The target is an SH3 domain-containing protein from Treponema, possibly just one domain of it.

Target sequence: MTCSDNLRLRSQEATSNTVITTMKKGSKVKILKLGNAETIDGISSNWVQVEVLAGAKDKDGKSIKAGTIGWCYGGYLE

Starting nanobody (VHH), numbered sequentially along the chain: QVQLQESGGGLVQPGGSLRLSCAASGSSFRTYDMGWYRQAPGKQREQVATIKIDGSTDYADSVKGRFTISRDNAKNTVYLQMNSLKPEDTAVYYCNADDMASPVPQKNSWGQGTQVTVSS

Predicted complex (target, then binder):
């Protein structure tokens, strides 16, 4: 799956939790696990645990280590 | 939503110094990572420096040792002290506020910019 916007990668499945990095729009991830459903920004979706795939960048264009695992809001994955 | 206003830009000779300020209004700094970015004519916007909520900092290699980012949470203000300025530092400097409580960066997280020109 691909980030449809610059998307937070977090330590846990809530917006109150520590952000590991912000993945740049277009970064590719592999879904590992579905988490809790939540409505955020008018979108109803699940939190998802993902693995960051090769070639991913953060919002500032710095490379993200492939294989990094975290949680993101599935409403911004396509 | 946060509103950002940059100030402190201007014309300076090589080797000179400037201090940029970015004042935030409309909300608190408490959930924000703050940053300075710059865009020179014909180039893409690049990171200059960021300061996280916890006070940790990160700098572009081209400015390490010359620029210092700091924040004053009581004043909702972030600063960029620029020393030993070079002509290649000439750019419009933008303040960025990144709300870590949001799943994505919000659409109004940038200031309007302040021009810095380093020339004799």
């Amino acid at each position: 799956m691909t980030c449809s916007d610059n998307l937070r990668l977090r330590s846990q499945e809530a917006t109150s939790n520590t952000v590991i990095t912000t993945m740049k729009k277009g970064s590719k991830v592999k879904i590992l696990k579905l988490g809790n459903a939540e409505t955020i920004d008018g979108i109803s979706s699940n939190w998802v645990q993902v693995e960051v795939l090769a070639g991913a960048k953060d919002k500032d264009g710095k490379s993200i280590k492939a294989g990094t695992i975290g949680w993101c809001y599935g409403g911004y994955l396509e | 939503q946060v509103q950002l206003q940059e100030s402190g830009g201007g014309l300076v000779q090589p080797g000179g110094s400037l201090r940029l300020s970015c004042a935030a209004s409309g909300s608190s700094f408490r959930t924000y990572d703050m940053g300075w970015y710059r865009q020179a004519p014909g180039k893409q916007r690049e990171q200059v420096a960021t300061i996280k909520i916890d006070g940790s900092t990160d700098y572009a290699d081209s400015v390490k040792g010359r620029f210092t980012i700091s924040r004053d949470n009581a004043k909702n203000t972030v600063y960029l002290q620029m020393n030993s300025l070079k002509p290649e530092d000439t750019a419009v400097y933008y303040c960025n506020a990144d709300d870590m409580a949001s799943p994505v960066p919000q659409k109004n997280s940038w200031g309007q910019g302040t021009q810095v020109t380093v020339s004799s």

All structures and binding effects here come from computation, and none has been measured.

The first variant changes D to T at position 99 in the binder's CDR3, where the aspartate makes a backbone hydrogen bond with the target's R8. Under this substitution, predicted binding is worse than for the starting design, which remains the parent. No reliable pose emerges. The aspartate may help shape the loop in a way that a neutral, branched threonine cannot.

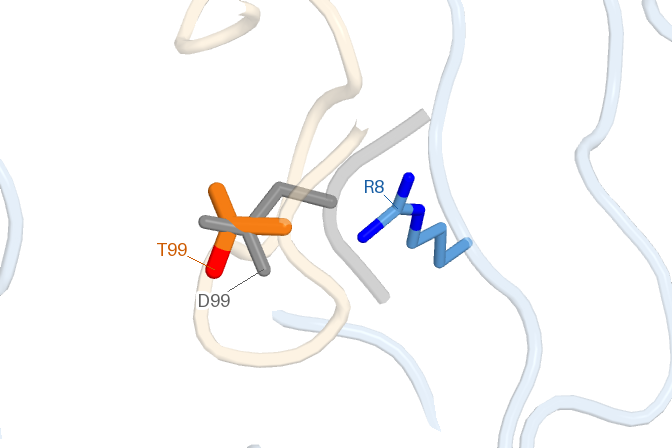
D to T at position 99 beside R8, with the old side chain gray, the new one orange and target residues blue. Only one of the repeated predictions is pictured each time, with dashes for its possible hydrogen bonds; only those that persist from model to model count as bonds in the text.

Next come P to V at position 105 and K to R at position 107, both in CDR3. The proline rests against the target's N6, R8 and T22, while the lysine has no stable contact. The predicted effect on binding is an improvement, so this becomes the parent. V105 lies against the target's D5 and Y76, R107 grazes R8, and the binder's D58 now packs against the target's K62. Since the binder's V104 previously touched D5 and Y76, the loop seems to have shifted, perhaps freed by losing a proline. Neither substitution is tested alone.

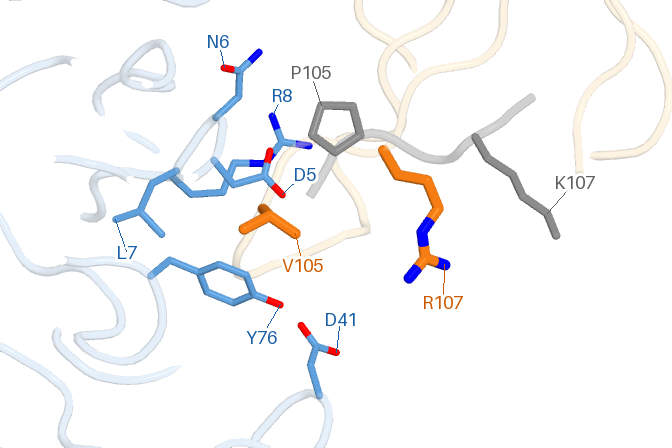
P to V at position 105 and K to R at position 107 near target D5, R8 and Y76, with the old binder overlaid on the new pose.

The following variant pairs D to I at position 58 in CDR2 with D to N at position 98 in CDR3. D58 packs and forms a salt bridge with the target's K62, and D98 bridges to its R8 and K59. In the model, this is a strongly affinity-reducing change, with no dependable pose. Removing two negative charges that face basic residues is a plausible cause, though their shares can't be separated.

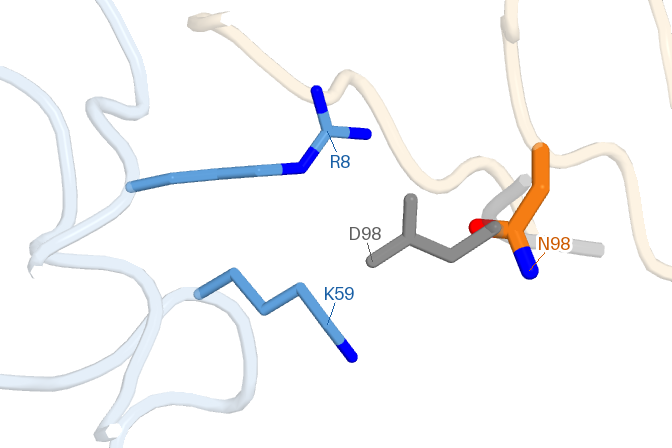
D to N at position 98, with target R8 and K59.

Now take T to D at position 50 in CDR2 and Q to P at position 106 in CDR3. T50 only brushes the target's D60, while Q106 hydrogen-bonds to N6 through both backbone and side chain and packs against N6 and K59. Computed against the parent, the outcome is negative for binding. D50 finds no lasting partner, P106 only skims R8, and the binder's Q47 and D58 lose their packing on D60 and K62. Proline has no backbone NH to donate, and an aspartate near D60 could be repelled, so either may be responsible.

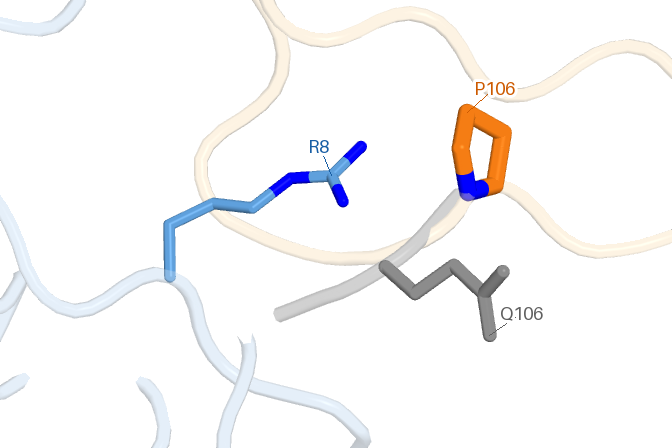
Q to P at position 106 near target R8, with the old binder overlaid on the new pose.

Another variant combines S to K at position 102 with V to W at position 105, both in CDR3. S102 has a backbone hydrogen bond with the target's R8, and V105 contacts D5 and Y76. With this pair, the binder's predicted hold loosens sharply, and no convincing pose is found. The lysine may put positive charge too close to R8, or the tryptophan may be too bulky for the valine's site.

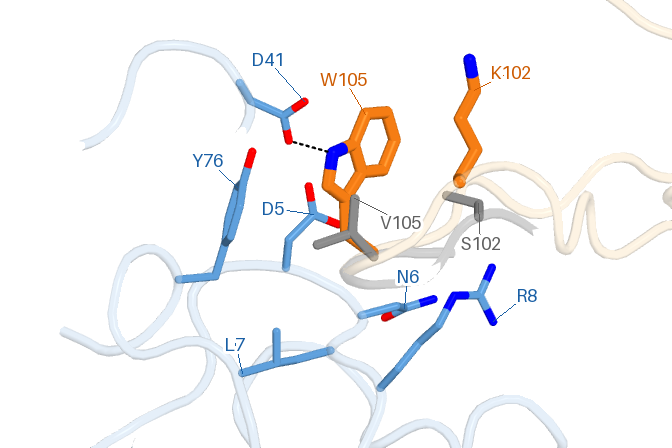
S to K at position 102 and V to W at position 105, with target residues including D5, R8 and Y76.

Then there is D to R at position 98 alone, replacing the partner of the target's R8 and K59. Under this substitution, modelled binding is far worse, without a trustworthy pose. The likely reason is that reversing the charge turns attraction to those basic residues into repulsion.

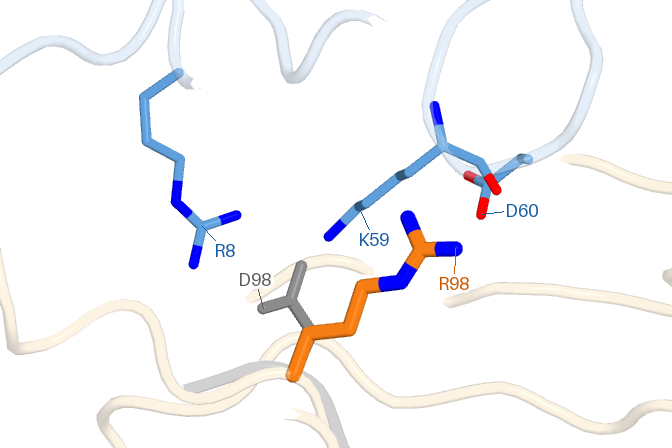
D to R at position 98, overlaid on the earlier pose beside target R8, K59 and D60.

D to E at position 98 comes next, with P to G at position 103 in CDR3. D98 bridges to the target's R8 and K59, and in this parent P103 has a backbone hydrogen bond with R10. The computed effect on binding is a reduction. E98 keeps the salt bridges and packs against K59, and G103 keeps the bond to R10. However, the binder's D58 loses its contacts with K62, and Q47 its packing on D60. The longer acid might displace the binder, or glycine might slacken the loop.

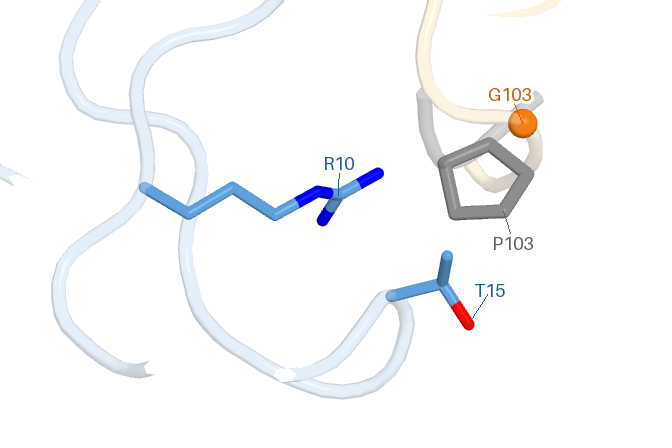
P to G at position 103, with target R10 and T15.

T to D at position 50 returns, this time with Q to N at position 106. In the parent, T50 grazes the target's D60, and Q106 bonds to N6 and packs against N6 and K59. This is predicted to be a strongly affinity-reducing change, and it yields no reliable pose. Asparagine may be too short for that packing, but the acid introduced near D60 is an equally reasonable suspect.

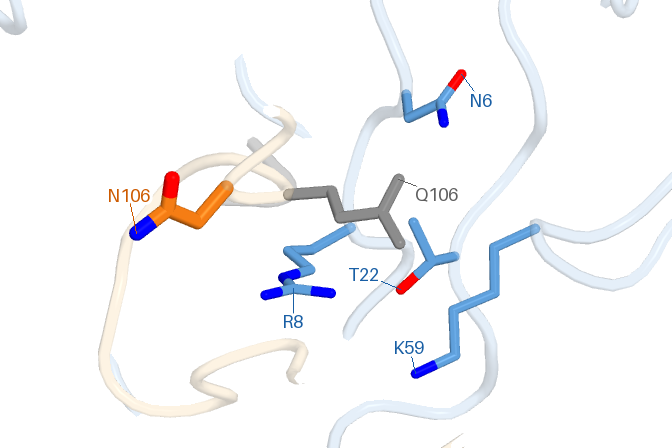
Q to N at position 106, overlaid on the earlier pose near target N6 and K59.

The next pair is D to R at position 33 in CDR1 and D to N at position 99. D33 forms a salt bridge with the target's K59, and D99 has its backbone bond with R8. Computed against the parent, the outcome is heavily negative for binding, with no credible pose. Both substitutions make the binder more positive near basic target residues, which probably works against association.

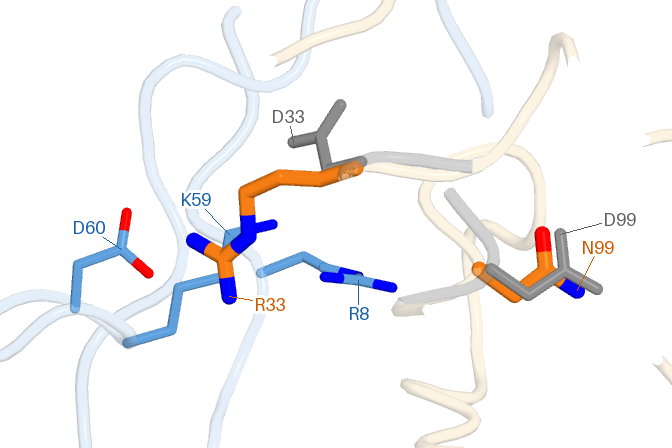
D to R at position 33 and D to N at position 99, overlaid on the earlier pose near target R8, K59 and D60.

Consider S to N at position 28 in CDR1 together with V to I at position 105. S28 has no consistent target contact, and V105 sits against D5 and Y76. With these substitutions, the predicted hold tightens, and the variant becomes the parent. N28 also stays clear of the target, while I105 reaches N6 and L7 as well as D5 and Y76. Isoleucine's extra carbon plausibly fills the site better, although a contribution from N28 can't be excluded.

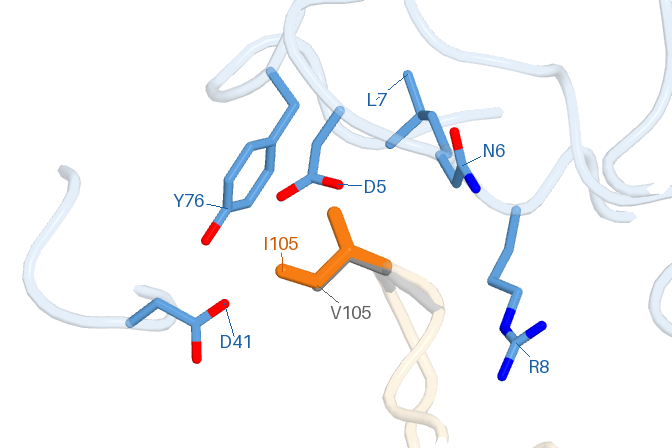
V to I at position 105, with target residues including D5, N6, L7 and Y76.

T to Y at position 50 replaces only the threonine that lightly touches the target's D60. Under this substitution, predicted binding is much worse. Y50 does pack against D60, so the contacts don't explain the result. Perhaps the ring crowds this part of the interface.

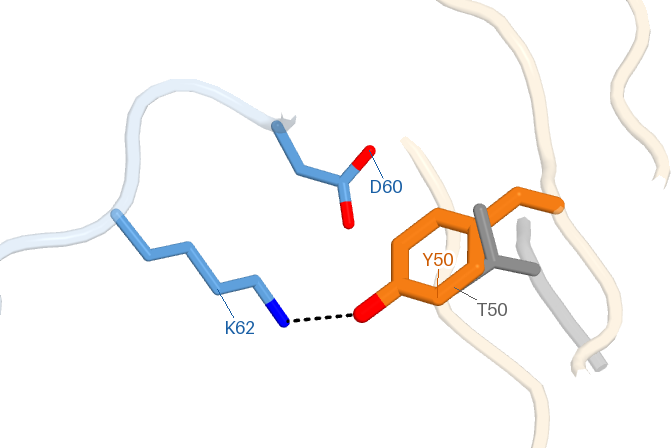
T to Y at position 50, with target D60 and K62.

Now D to E at position 98 is paired with P to R at position 103. D98 bridges to the target's R8 and K59, while P103 bonds to R10 through the backbone and, in this parent, rests on T15. The modelled effect on binding is a large reduction. E98 retains its bridges and packs against K59. R103 keeps the R10 bond, loses T15, and adds a hydrogen bond to the A14 backbone and a salt bridge to E38. Meanwhile, the binder's Q47 and M100 stop packing on D60 and V19. The new polar contacts may not repay the lost packing, or the glutamate may be the problem.

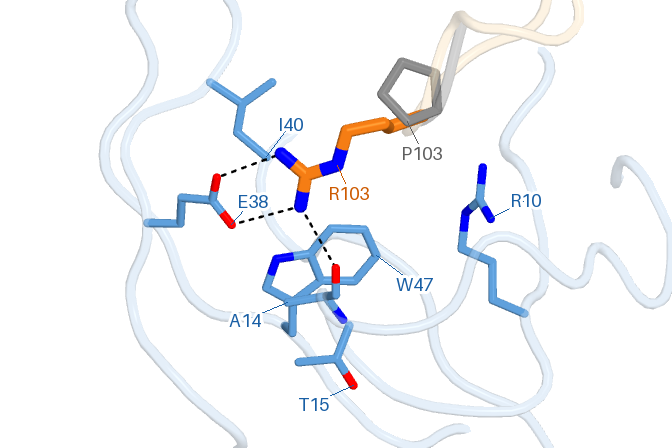
P to R at position 103, with target residues including R10, A14, T15 and E38.

The following variant has T to K at position 50 and V to W at position 104 in CDR3. T50 skims the target's D60. V104 now pairs backbone to backbone with R8 and nestles among I40, W47, Y73 and Y76. The calculation makes this a strongly affinity-reducing change, with no dependable pose. Tryptophan could overfill that largely aromatic pocket, though the lysine may also contribute.

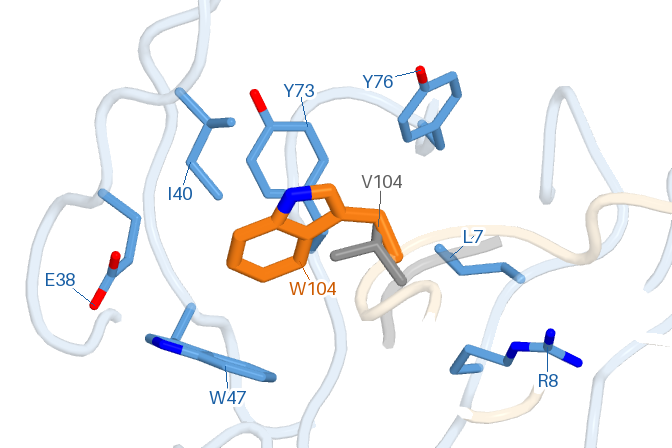
V to W at position 104, with target residues including R8, I40, W47, Y73 and Y76.

D to E at position 98 and P to G at position 103 are tried again on the current parent, where D98 bridges to the target's R8 and K59 and P103 contacts R10 and T15. The computed outcome this time is strongly negative for binding. The salt bridges and the R10 bond survive, but the T15 packing goes, as does the backbone bond from the binder's S102 to R8. Every variant with E98 also changes position 103, so the cause stays ambiguous.

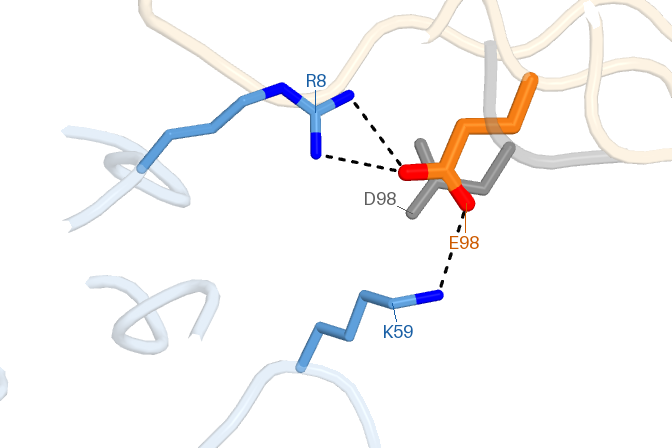
D to E at position 98, with target R8 and K59.

Next are D to Y at position 58 and P to F at position 103. D58 has its salt bridge with the target's K62, and P103 contacts R10 and T15. With this pair, the predicted hold is essentially unchanged, and the parent stays. Y58 packs against D60 instead, and F103 keeps the R10 bond but not T15. The binder's Q47 trades packing on D60 for a hydrogen bond, and M100 gains a backbone bond to R10, while Y37 and S102 lose hydrogen bonds to D60 and R8. Gains and losses may cancel, which suggests that neither original residue is indispensable.

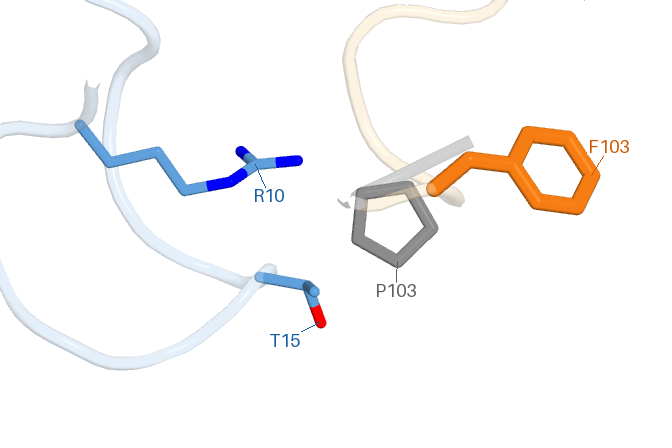
P to F at position 103, with target R10 and T15.

Another CDR3 pair is M to E at position 100 and I to Y at position 105. M100 lies against the target's R8 and V19, and I105 against D5, N6, L7 and Y76. Under these substitutions, predicted binding is far worse, with no convincing pose. Glutamate is probably a poor neighbor for the nonpolar V19, and tyrosine, like tryptophan earlier, may be too large at 105.

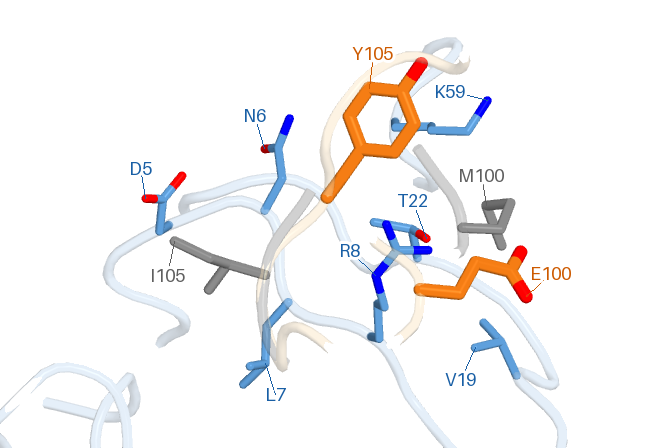
M to E at position 100 and I to Y at position 105, with target residues including D5, N6, L7, R8 and V19.

D to E at position 99 lengthens the residue that has a backbone bond with the target's R8. The predicted effect on binding is a large reduction, and no reliable pose results. Charge is preserved, so, taken with the threonine variant, this suggests that aspartate's particular geometry supports the loop.

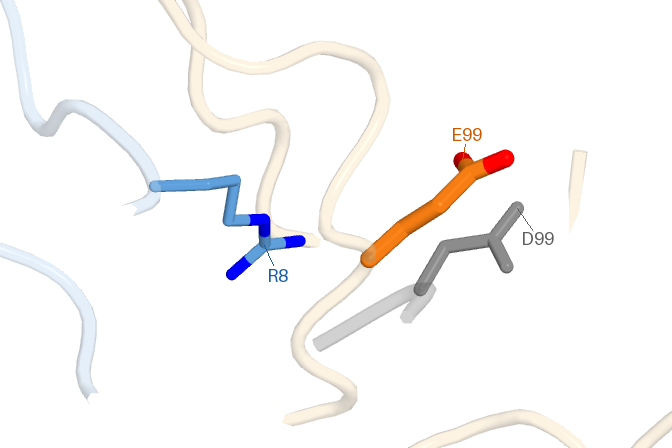
D to E at position 99, overlaid on the earlier pose beside target R8.

Q to L at position 106 replaces a glutamine that bonds to the target's N6 through backbone and side chain and packs against N6, R8 and K59. In the model, this is an affinity-enhancing change, and it is carried forward. L106 keeps the backbone bond and the packing on N6 and K59, giving up the side-chain bond and the R8 contact. The binder's Y37 gains a hydrogen bond to K59, while M100 no longer packs on R8. Leucine may suit the nonpolar stem of K59 and cost less to bury than an amide.

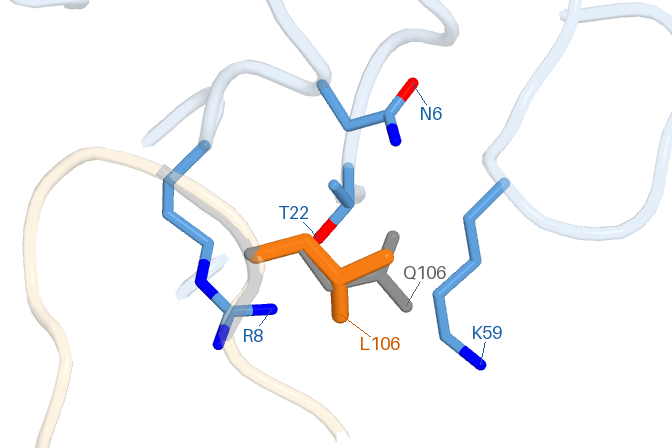
Q to L at position 106, with target N6, R8, T22 and K59.

That last variant is the best overall, carrying N28, I105, L106 and R107. It is predicted to bind far better than the starting design, with moderate confidence in the modelled interface.

Final sequence: QVQLQESGGGLVQPGGSLRLSCAASGSNFRTYDMGWYRQAPGKQREQVATIKIDGSTDYADSVKGRFTISRDNAKNTVYLQMNSLKPEDTAVYYCNADDMASPVILRNSWGQGTQVTVSS

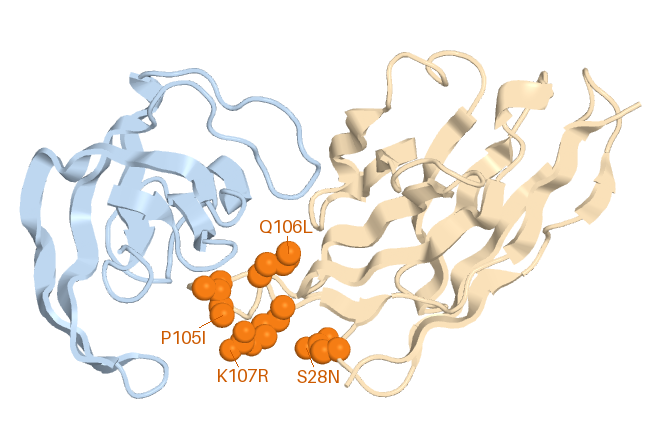
The final complex, with the target pale blue, the binder pale orange and side chains that differ from the start as orange spheres.

The predictions favor a CDR3 that runs along the target's N6 to R10, held by backbone hydrogen bonds from binder positions 99, 102, 103, 104 and 106. They favor moderately sized nonpolar side chains on this loop: M100 against V19, V104 in the pocket of I40, W47, Y73 and Y76, I105 against D5, N6, L7 and Y76, and L106 against N6 and K59. They also favor aspartate at 98, facing R8 and K59, and at 99, where even glutamate is a poor replacement. The binder's framework Y37 and Q47, with D58, engage the target's K59, D60 and K62, though positions 58 and 103 tolerate aromatics when changed together.

The clearest things to avoid, by these predictions, are a positive charge at 98, replacing D99 and putting tyrosine in place of T50. Large aromatics at 104 or 105, charged residues at 50, 100 or 102, arginine at 33 and glycine or arginine at 103 also look unfavorable, but that evidence comes only from paired substitutions.